A methionine near the start of a helix stands out on one face of the target, an anti-sigma factor antagonist. A 64-residue minibinder is modelled against this face, meeting it mainly through its first and third helices. All structures and outcomes here are computed rather than measured, so real binding may differ.

Target sequence: MTMLPPAHLRLTTVDTEDTVRIELDGELDYETADSLLTAVTDLLAARPRLHNLHLHCAGLDNVDSMGLSVLLMIRRRTDQAGVRLHLDDRTTTLERLLTITGSLEYLTTSPTGTANSSPGTGEDPRTSGEAMTARPTGPDSTT

Starting binder: MSKKWVIAKILSYFLKYLIEYRGSMSYEEMKEIFRRKFKEMYGEDISEEELEEFVKPLYDFANN

This is the structural model for those sequences.
Amino acid sequence: MTMLPPAHLRLTTVDTEDTVRIELDGELDYETADSLLTAVTDLLAARPRLHNLHLHCAGLDNVDSMGLSVLLMIRRRTDQAGVRLHLDDRTTTLERLLTITGSLEYLTTSPTGTANSSPGTGEDPRTSGEAMTARPTGPDSTT
Amino acid sequence: MSKKWVIAKILSYFLKYLIEYRGSMSYEEMKEIFRRKFKEMYGEDISEEELEEFVKPLYDFANN
Repeated sequence: MTMLPPAHLRLTTVDTEDTVRIELDGELDYETADSLLTAVTDLLAARPRLHNLHLHCAGLDNVDSMGLSVLLMIRRRTDQAGVRLHLDDRTTTLERLLTITGSLEYLTTSPTGTANSSPGTGEDPRTSGEAMTARPTGPDSTT
Repeated sequence: MSKKWVIAKILSYFLKYLIEYRGSMSYEEMKEIFRRKFKEMYGEDISEEELEEFVKPLYDFANN
């Protein structure tokens, strides 16, 4: 069975008990990045017991600024869900992008805050205390 | 040019400048700059929901 997605990014998912690996083949750019974000978002919702998400990057030929933004979004989503994100087998091109932007540590460092598994009320500057933390409050609600 | 391409271009500018000005730009400043550049390049106002979607990860990255 071949994938039917846009021609320039293919996702192949391998699922185990507490770990999911997504193999990325092609280009993660402004046209394809939403597909990865959607796949990860759906996966996290479907797997509340997940502990590890591995993005296997050996087949990533190109990542533009939208692709990097989606990786940052994924880092936030996995952190909120208590899932450790791994960017396996990063290509030289990806390594350079992450290094130049200063995002390598942010994207490859395991979350250490086990307390951050709490539903958005704990460190949540969004809802508690000022409507700041609900969806409509934006990140800090300091409007 | 497409909406997504314009957003990607703006994101490229932000990532470049955030590396240089880390921690110096407030969330509201980032949103206003993004909103203005989007209007200039695309010709329409970006929705508040989309603006938040793209700016919040950049802000959190820059202030982490």

That methionine is target M66, which touches binder I7 and L11 in helix 1 and F54 in helix 3. Each design makes one or two substitutions in the reference, meaning the best binder so far, and is compared with it. The starting binder is the first reference.

## Design 1: A8R and L15M

Problem: In helix 1, the backbone of binder A8 hydrogen-bonds to target S65, and binder L15 rests against target S65 and L68. What do A8R and L15M do together?

Solution: Predicted affinity is lower, and no reliable bound arrangement emerges. The longer side chains may fit poorly near target S65, but neither can be blamed alone.

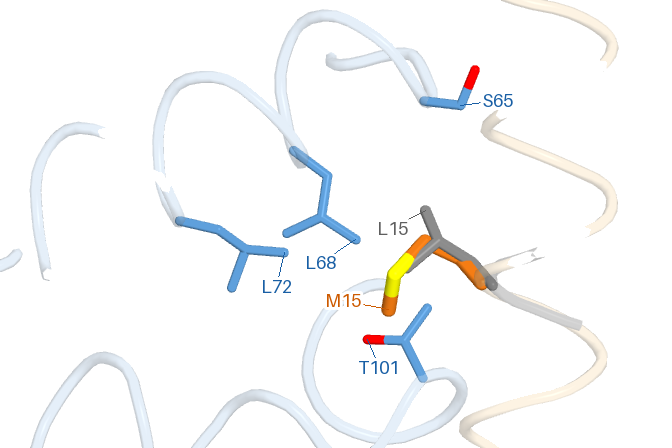
L15M is overlaid on the reference pose near target S65, L68, L72 and T101, with the old side chain gray, the new one orange and target residues blue. Dashes in these pictures mark polar contacts in a single prediction; some don't hold up in repeat predictions, and the text doesn't count them.

## Design 2: F54I

Problem: The ring of binder F54, in helix 3, lies against target M66 and M73. How does F54I fare?

Solution: It is predicted to be harmful, leaving the binder's placement uncertain. Methionines pair well with aromatic rings, and the smaller, branched isoleucine may not span both.

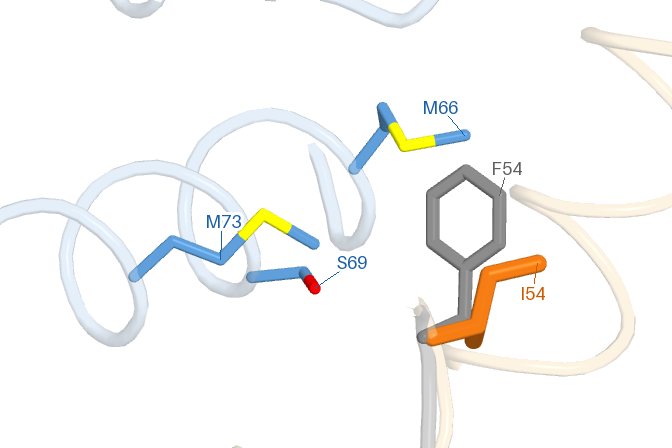
F54I is shown with target M66, S69 and M73.

## Design 3: P57A

Problem: Binder P57, in helix 3, touches target M73. What follows from P57A?

Solution: Predicted affinity drops, so the starting binder remains the reference. The new contacts cannot be assigned with confidence. Alanine usually suits a helix better, but proline may supply a local shape that fits this surface.

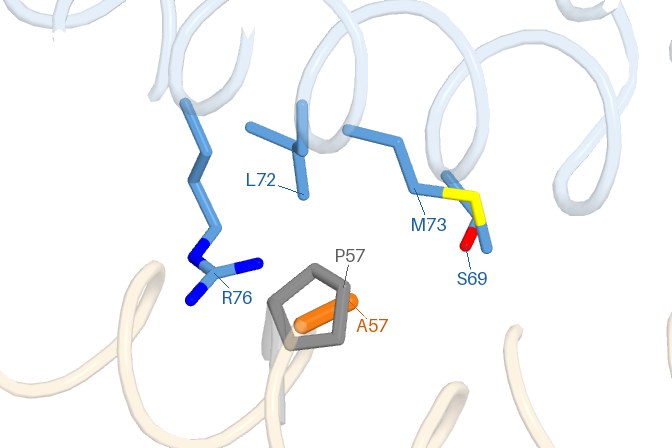
P57A is overlaid on the reference pose beside target S69, L72, M73 and R76.

## Design 4: A8E

Problem: Binder A8 meets target S65 through a backbone hydrogen bond. What happens when A8E puts a longer, acidic side chain here?

Solution: Predicted affinity is much higher, and this design becomes the reference. The binder shifts, and E8 lies against target Y30, D64, S65 and M66, hydrogen-bonding to the S65 backbone. Binder I19 gains contact with target I100, while binder K4 leaves target Y30. Exposed backbone amides at the start of a helix welcome a carboxylate, which probably outweighs repulsion from target D64.

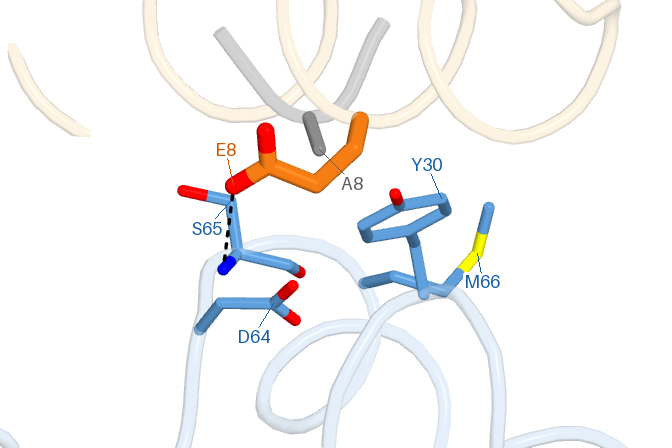
A8E is shown among target Y30, D64, S65 and M66.

## Design 5: E53G

Problem: Binder E53, in helix 3, only grazes target M73 and R77. What is the effect of removing its side chain with E53G?

Solution: The substitution is predicted to be very harmful. Glycine still brushes target M73, so the contacts explain little. It may loosen helix 3, and a weak attraction to target R77 may also be lost.

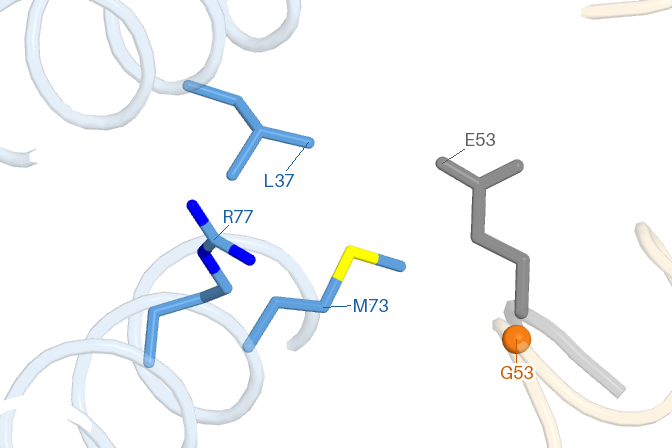
E53G is shown near target L37, M73 and R77.

## Design 6: F61H

Problem: Binder F61, late in helix 3, nestles among target L72, G102, S103 and Y106. How does the more polar ring of F61H compare?

Solution: Predicted affinity falls sharply. Histidine hydrogen-bonds to target S103 and to the backbone of T101, G102 and S103, but loses Y106. The new bonds probably fail to repay the cost of burying a polar ring and giving up an aromatic contact.

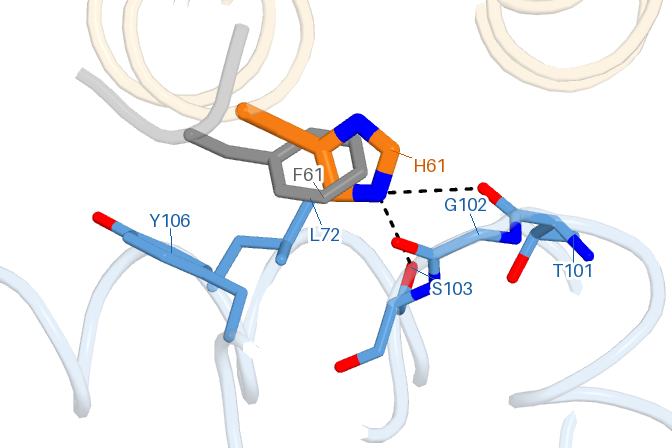
F61H is shown with target L72, T101, G102, S103 and Y106.

## Design 7: Y59R

Problem: Binder Y59, in helix 3, has no consistent contact with the target. What does Y59R do?

Solution: It is predicted to be strongly harmful, and the modelled complex becomes unreliable. Interface contacts offer no explanation, though the tyrosine may support the binder's own fold.

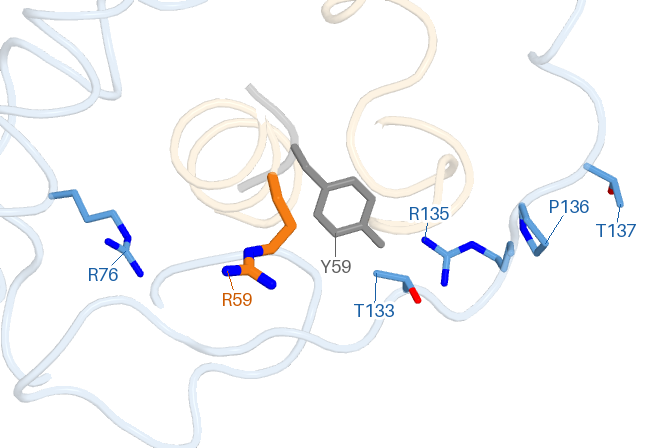
Y59R is shown with target R76, T133, R135, P136 and T137.

## Design 8: P57A with E8 present

Problem: In the current reference, binder P57 touches target L72, M73 and R76. How does P57A fare in this setting?

Solution: Predicted affinity is far lower, with no dependable placement of the binder. A loss in both backgrounds strengthens the inference that proline's ring or backbone geometry matters here.

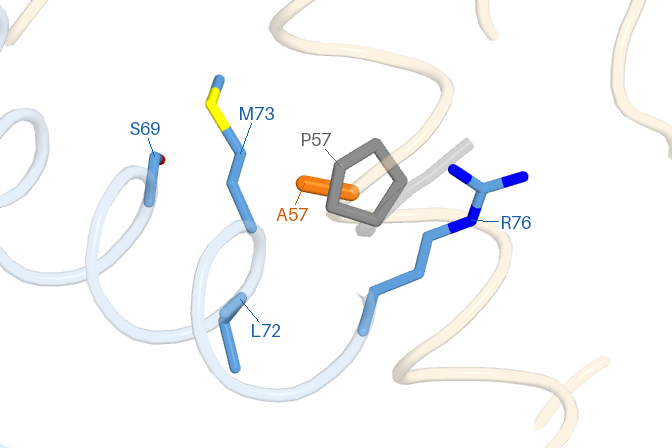
P57A is shown beside target S69, L72, M73 and R76.

## Design 9: E8K

Problem: Binder E8 touches target Y30, S65, M66 and the similarly charged D64, and hydrogen-bonds to the S65 backbone. What comes of reversing its charge with E8K?

Solution: The reversal is predicted to be very harmful, and the binding geometry is unresolved. Lysine could in principle pair with target D64, but its side chain cannot accept a hydrogen bond from a backbone amide, which appears to matter more.

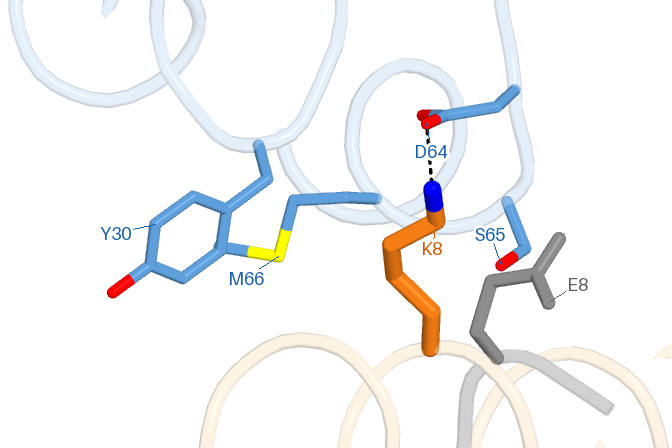
E8K is shown among target Y30, D64, S65 and M66.

## Design 10: E53R

Problem: Binder E53 sits at the fringe of target M73 and R77. What does a long, positive side chain do here in E53R?

Solution: Predicted affinity is lower. The arginine forms a salt bridge with target D34, but binder P57 loses contact with target R76. The new bridge may be worth less than that packing and a negative charge near target R77.

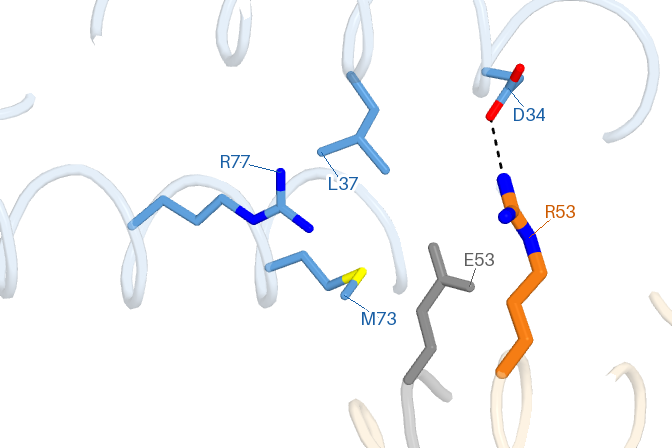
E53R is shown with target D34, L37, M73 and R77.

## Design 11: E53Y and F61S

Problem: Binder E53 skims target M73 and R77, while binder F61 contacts target L72, G102, S103 and Y106. What if E53Y adds one ring and F61S removes another?

Solution: The pair is predicted to be highly harmful and yields no trustworthy pose. Losing the phenylalanine is a plausible cause, given design 6, but the other substitutions at position 53 are also unfavorable, so both may contribute.

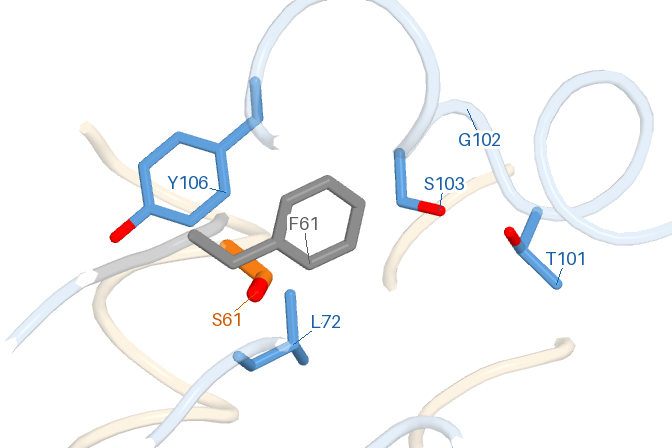
F61S is overlaid on the reference pose near target L72, T101, G102, S103 and Y106.

## Design 12: S2N and K56A

Problem: Binder S2, in the opening loop, lightly touches target Y30, and binder K56, in helix 3, lies against target R76. How do S2N and K56A fare?

Solution: Together they are predicted to be helpful, and both join E8 in the reference. Binder N2 still only grazes target Y30, and binder A56 scarcely reaches target R76. The pose shifts, returning binder K4 to target Y30. Removing a positive charge beside an arginine may relieve repulsion, though neither substitution is tested alone.

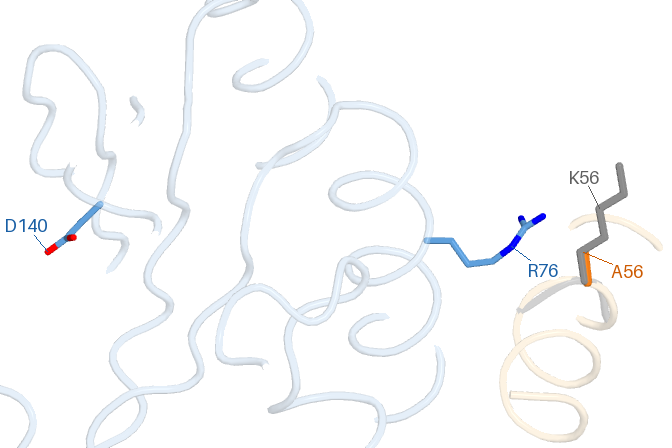
K56A is shown with target R76 and D140.

## Design 13: I19F

Problem: Binder I19, in helix 1, rests on target T101. What does the bulkier I19F do?

Solution: It is predicted to be harmless, with no clear gain, and the reference keeps I19. Phenylalanine finds no lasting target contact, suggesting that packing from this position contributes little.

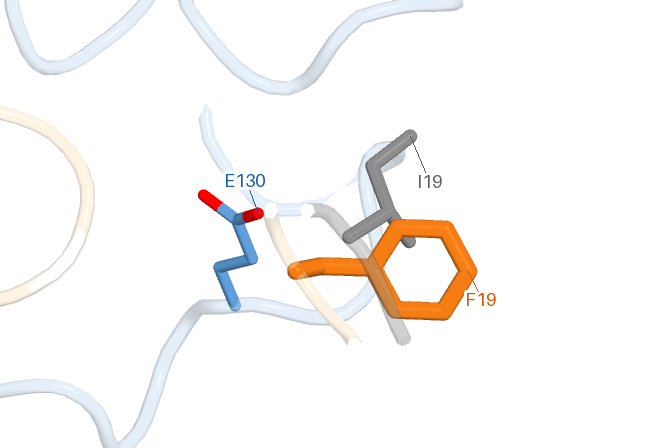
I19F is shown with target E130, with the reference binder overlaid on the new pose.

## Design 14: E20K

Problem: Binder E20, in helix 1, has no regular partner on the target. What follows from the charge reversal E20K?

Solution: Predicted affinity is higher, and K20 enters the reference. In a shifted pose, the lysine hydrogen-bonds to the backbone of target I100, while binder I19 leaves target T101. Lysine can donate a hydrogen bond to a backbone carbonyl, as glutamate cannot, which may explain the gain.

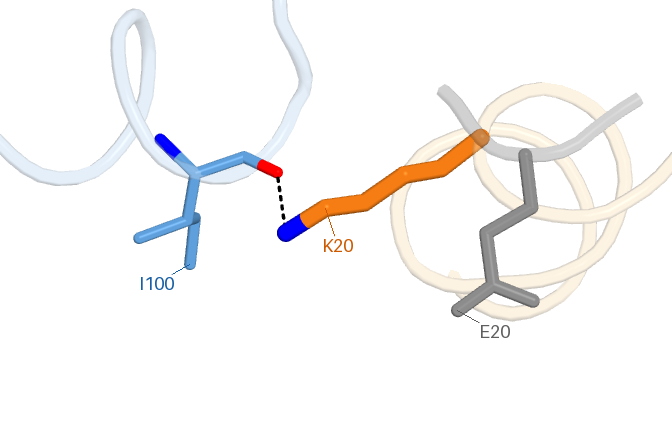
E20K is shown beside target I100, with the earlier binder overlaid on the new pose.

## Design 15: L11M

Problem: Binder L11, in helix 1, sits against target S65, M66 and S69. How does L11M, which keeps the position hydrophobic, compare?

Solution: Predicted affinity is much lower, and the binder cannot be placed reliably. Leucine's branched shape probably fills this spot better than the longer, more flexible methionine.

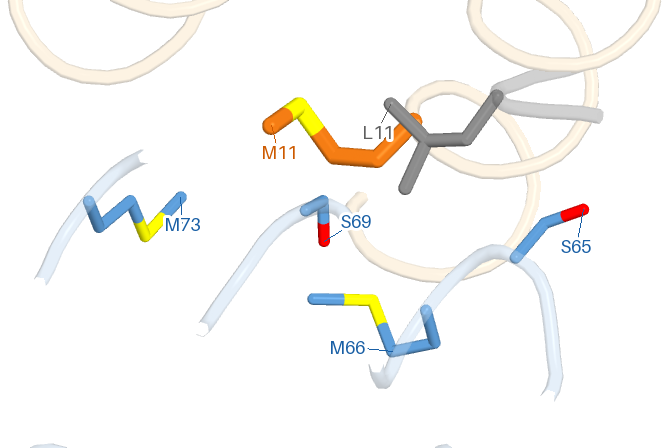
L11M is shown with target S65, M66, S69 and M73.

## Design 16: F61N

Problem: Binder F61 still contacts target L72, G102, S103 and Y106. What happens when F61N puts a small amide there?

Solution: The substitution is predicted to be harmful. Asparagine touches target L72, S103 and Y106 and hydrogen-bonds to S103, but loses G102. Binder I19 and E53 gain contact with target T101 and M73 respectively, while binder K20 loses its hydrogen bond and binder D60 its packing against target R76. Again, polar bonding seems a poor exchange for the hydrophobic ring.

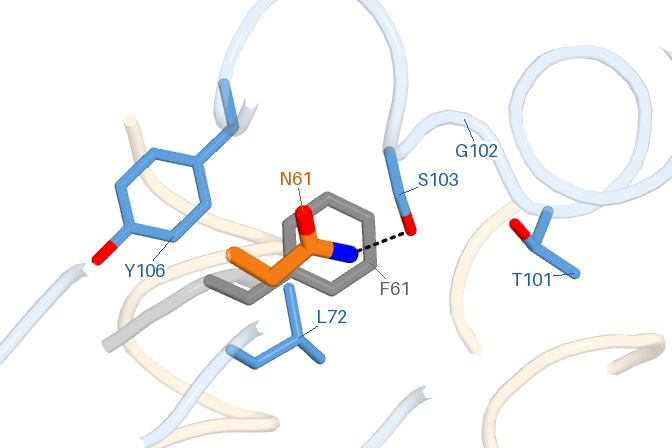
F61N is shown with target L72, T101, G102, S103 and Y106.

## Design 17: K20E and F54Y

Problem: Binder K20 bonds to the backbone of target I100, and binder F54 spans target M66 and M73. What do K20E and F54Y do together?

Solution: Predicted affinity is lower. Tyrosine keeps both methionine contacts and binder I19 regains target T101, but the bond to target I100 disappears. Undoing design 14 could account for the loss, so the effect of tyrosine remains unclear.

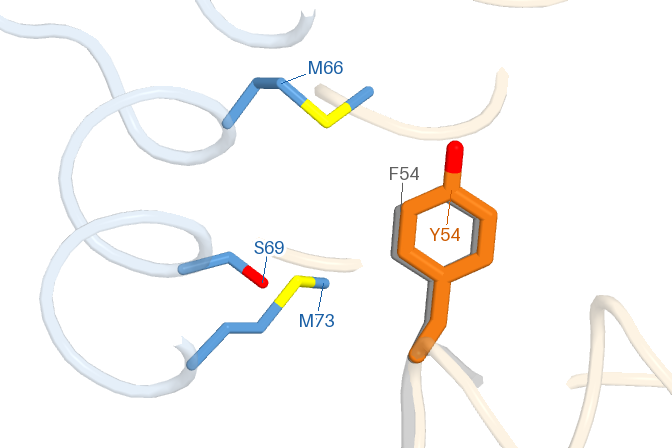
F54Y is shown beside target M66, S69 and M73.

## Design 18: F54G and P57Y

Problem: Binder F54 covers target M66 and M73, and binder P57 meets target L72, M73 and R76. What if F54G and P57Y move the aromatic bulk one helical turn along?

Solution: The combination is predicted to be very harmful, with no well-defined complex. Glycine may leave the methionines uncovered and tyrosine may crowd the proline's site, but their effects cannot be separated.

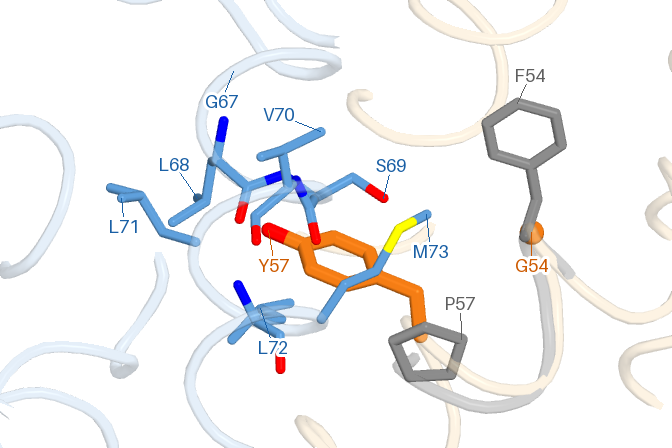
P57Y and F54G are overlaid on the reference pose near target L68, S69, L72 and M73.

## What the target wants

The best binder overall is design 14, carrying S2N, A8E, E20K and K56A. Its interface is modelled with confidence, and its predicted affinity is far higher than that of the starting binder.

Final binder: MNKKWVIEKILSYFLKYLIKYRGSMSYEEMKEIFRRKFKEMYGEDISEEELEEFVAPLYDFANN

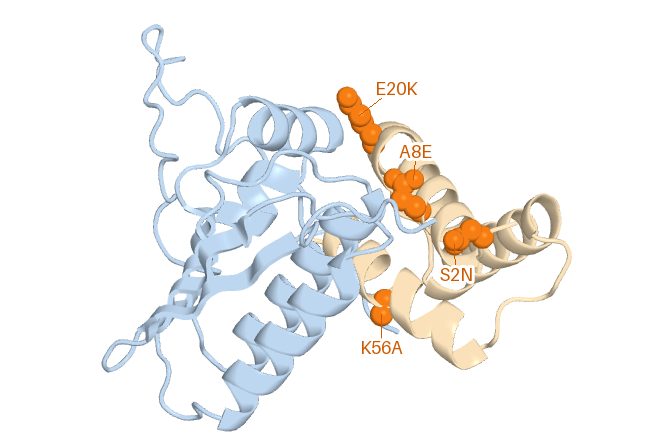
The final complex shows the target in pale blue and the binder in pale orange, with the side chains changed by S2N, A8E, E20K and K56A as orange spheres.

In helix 1, the predictions favor polar side chains that reach the target's backbone: above all glutamate at binder position 8, beside target S65, and also lysine at position 20, beside target I100. Between them, leucine is preferred at position 11. Binder K4, W5, I7 and L15 add contacts, though none is tested alone.

In helix 3, they favor phenylalanine at position 54 across target M66 and M73, proline at 57, and phenylalanine at 61 against target L72 and Y106. Target R76 forms a salt bridge with binder D60 and may prefer a neutral neighbor at position 56, although K56A is assessed only alongside S2N.

The predictions argue against positive charge at binder position 8, polar replacements at 61, and even the hydrophobic substitutions L11M and F54I. They also favor keeping binder E53 and Y59, which shows that a residue with little target contact is not necessarily free to change.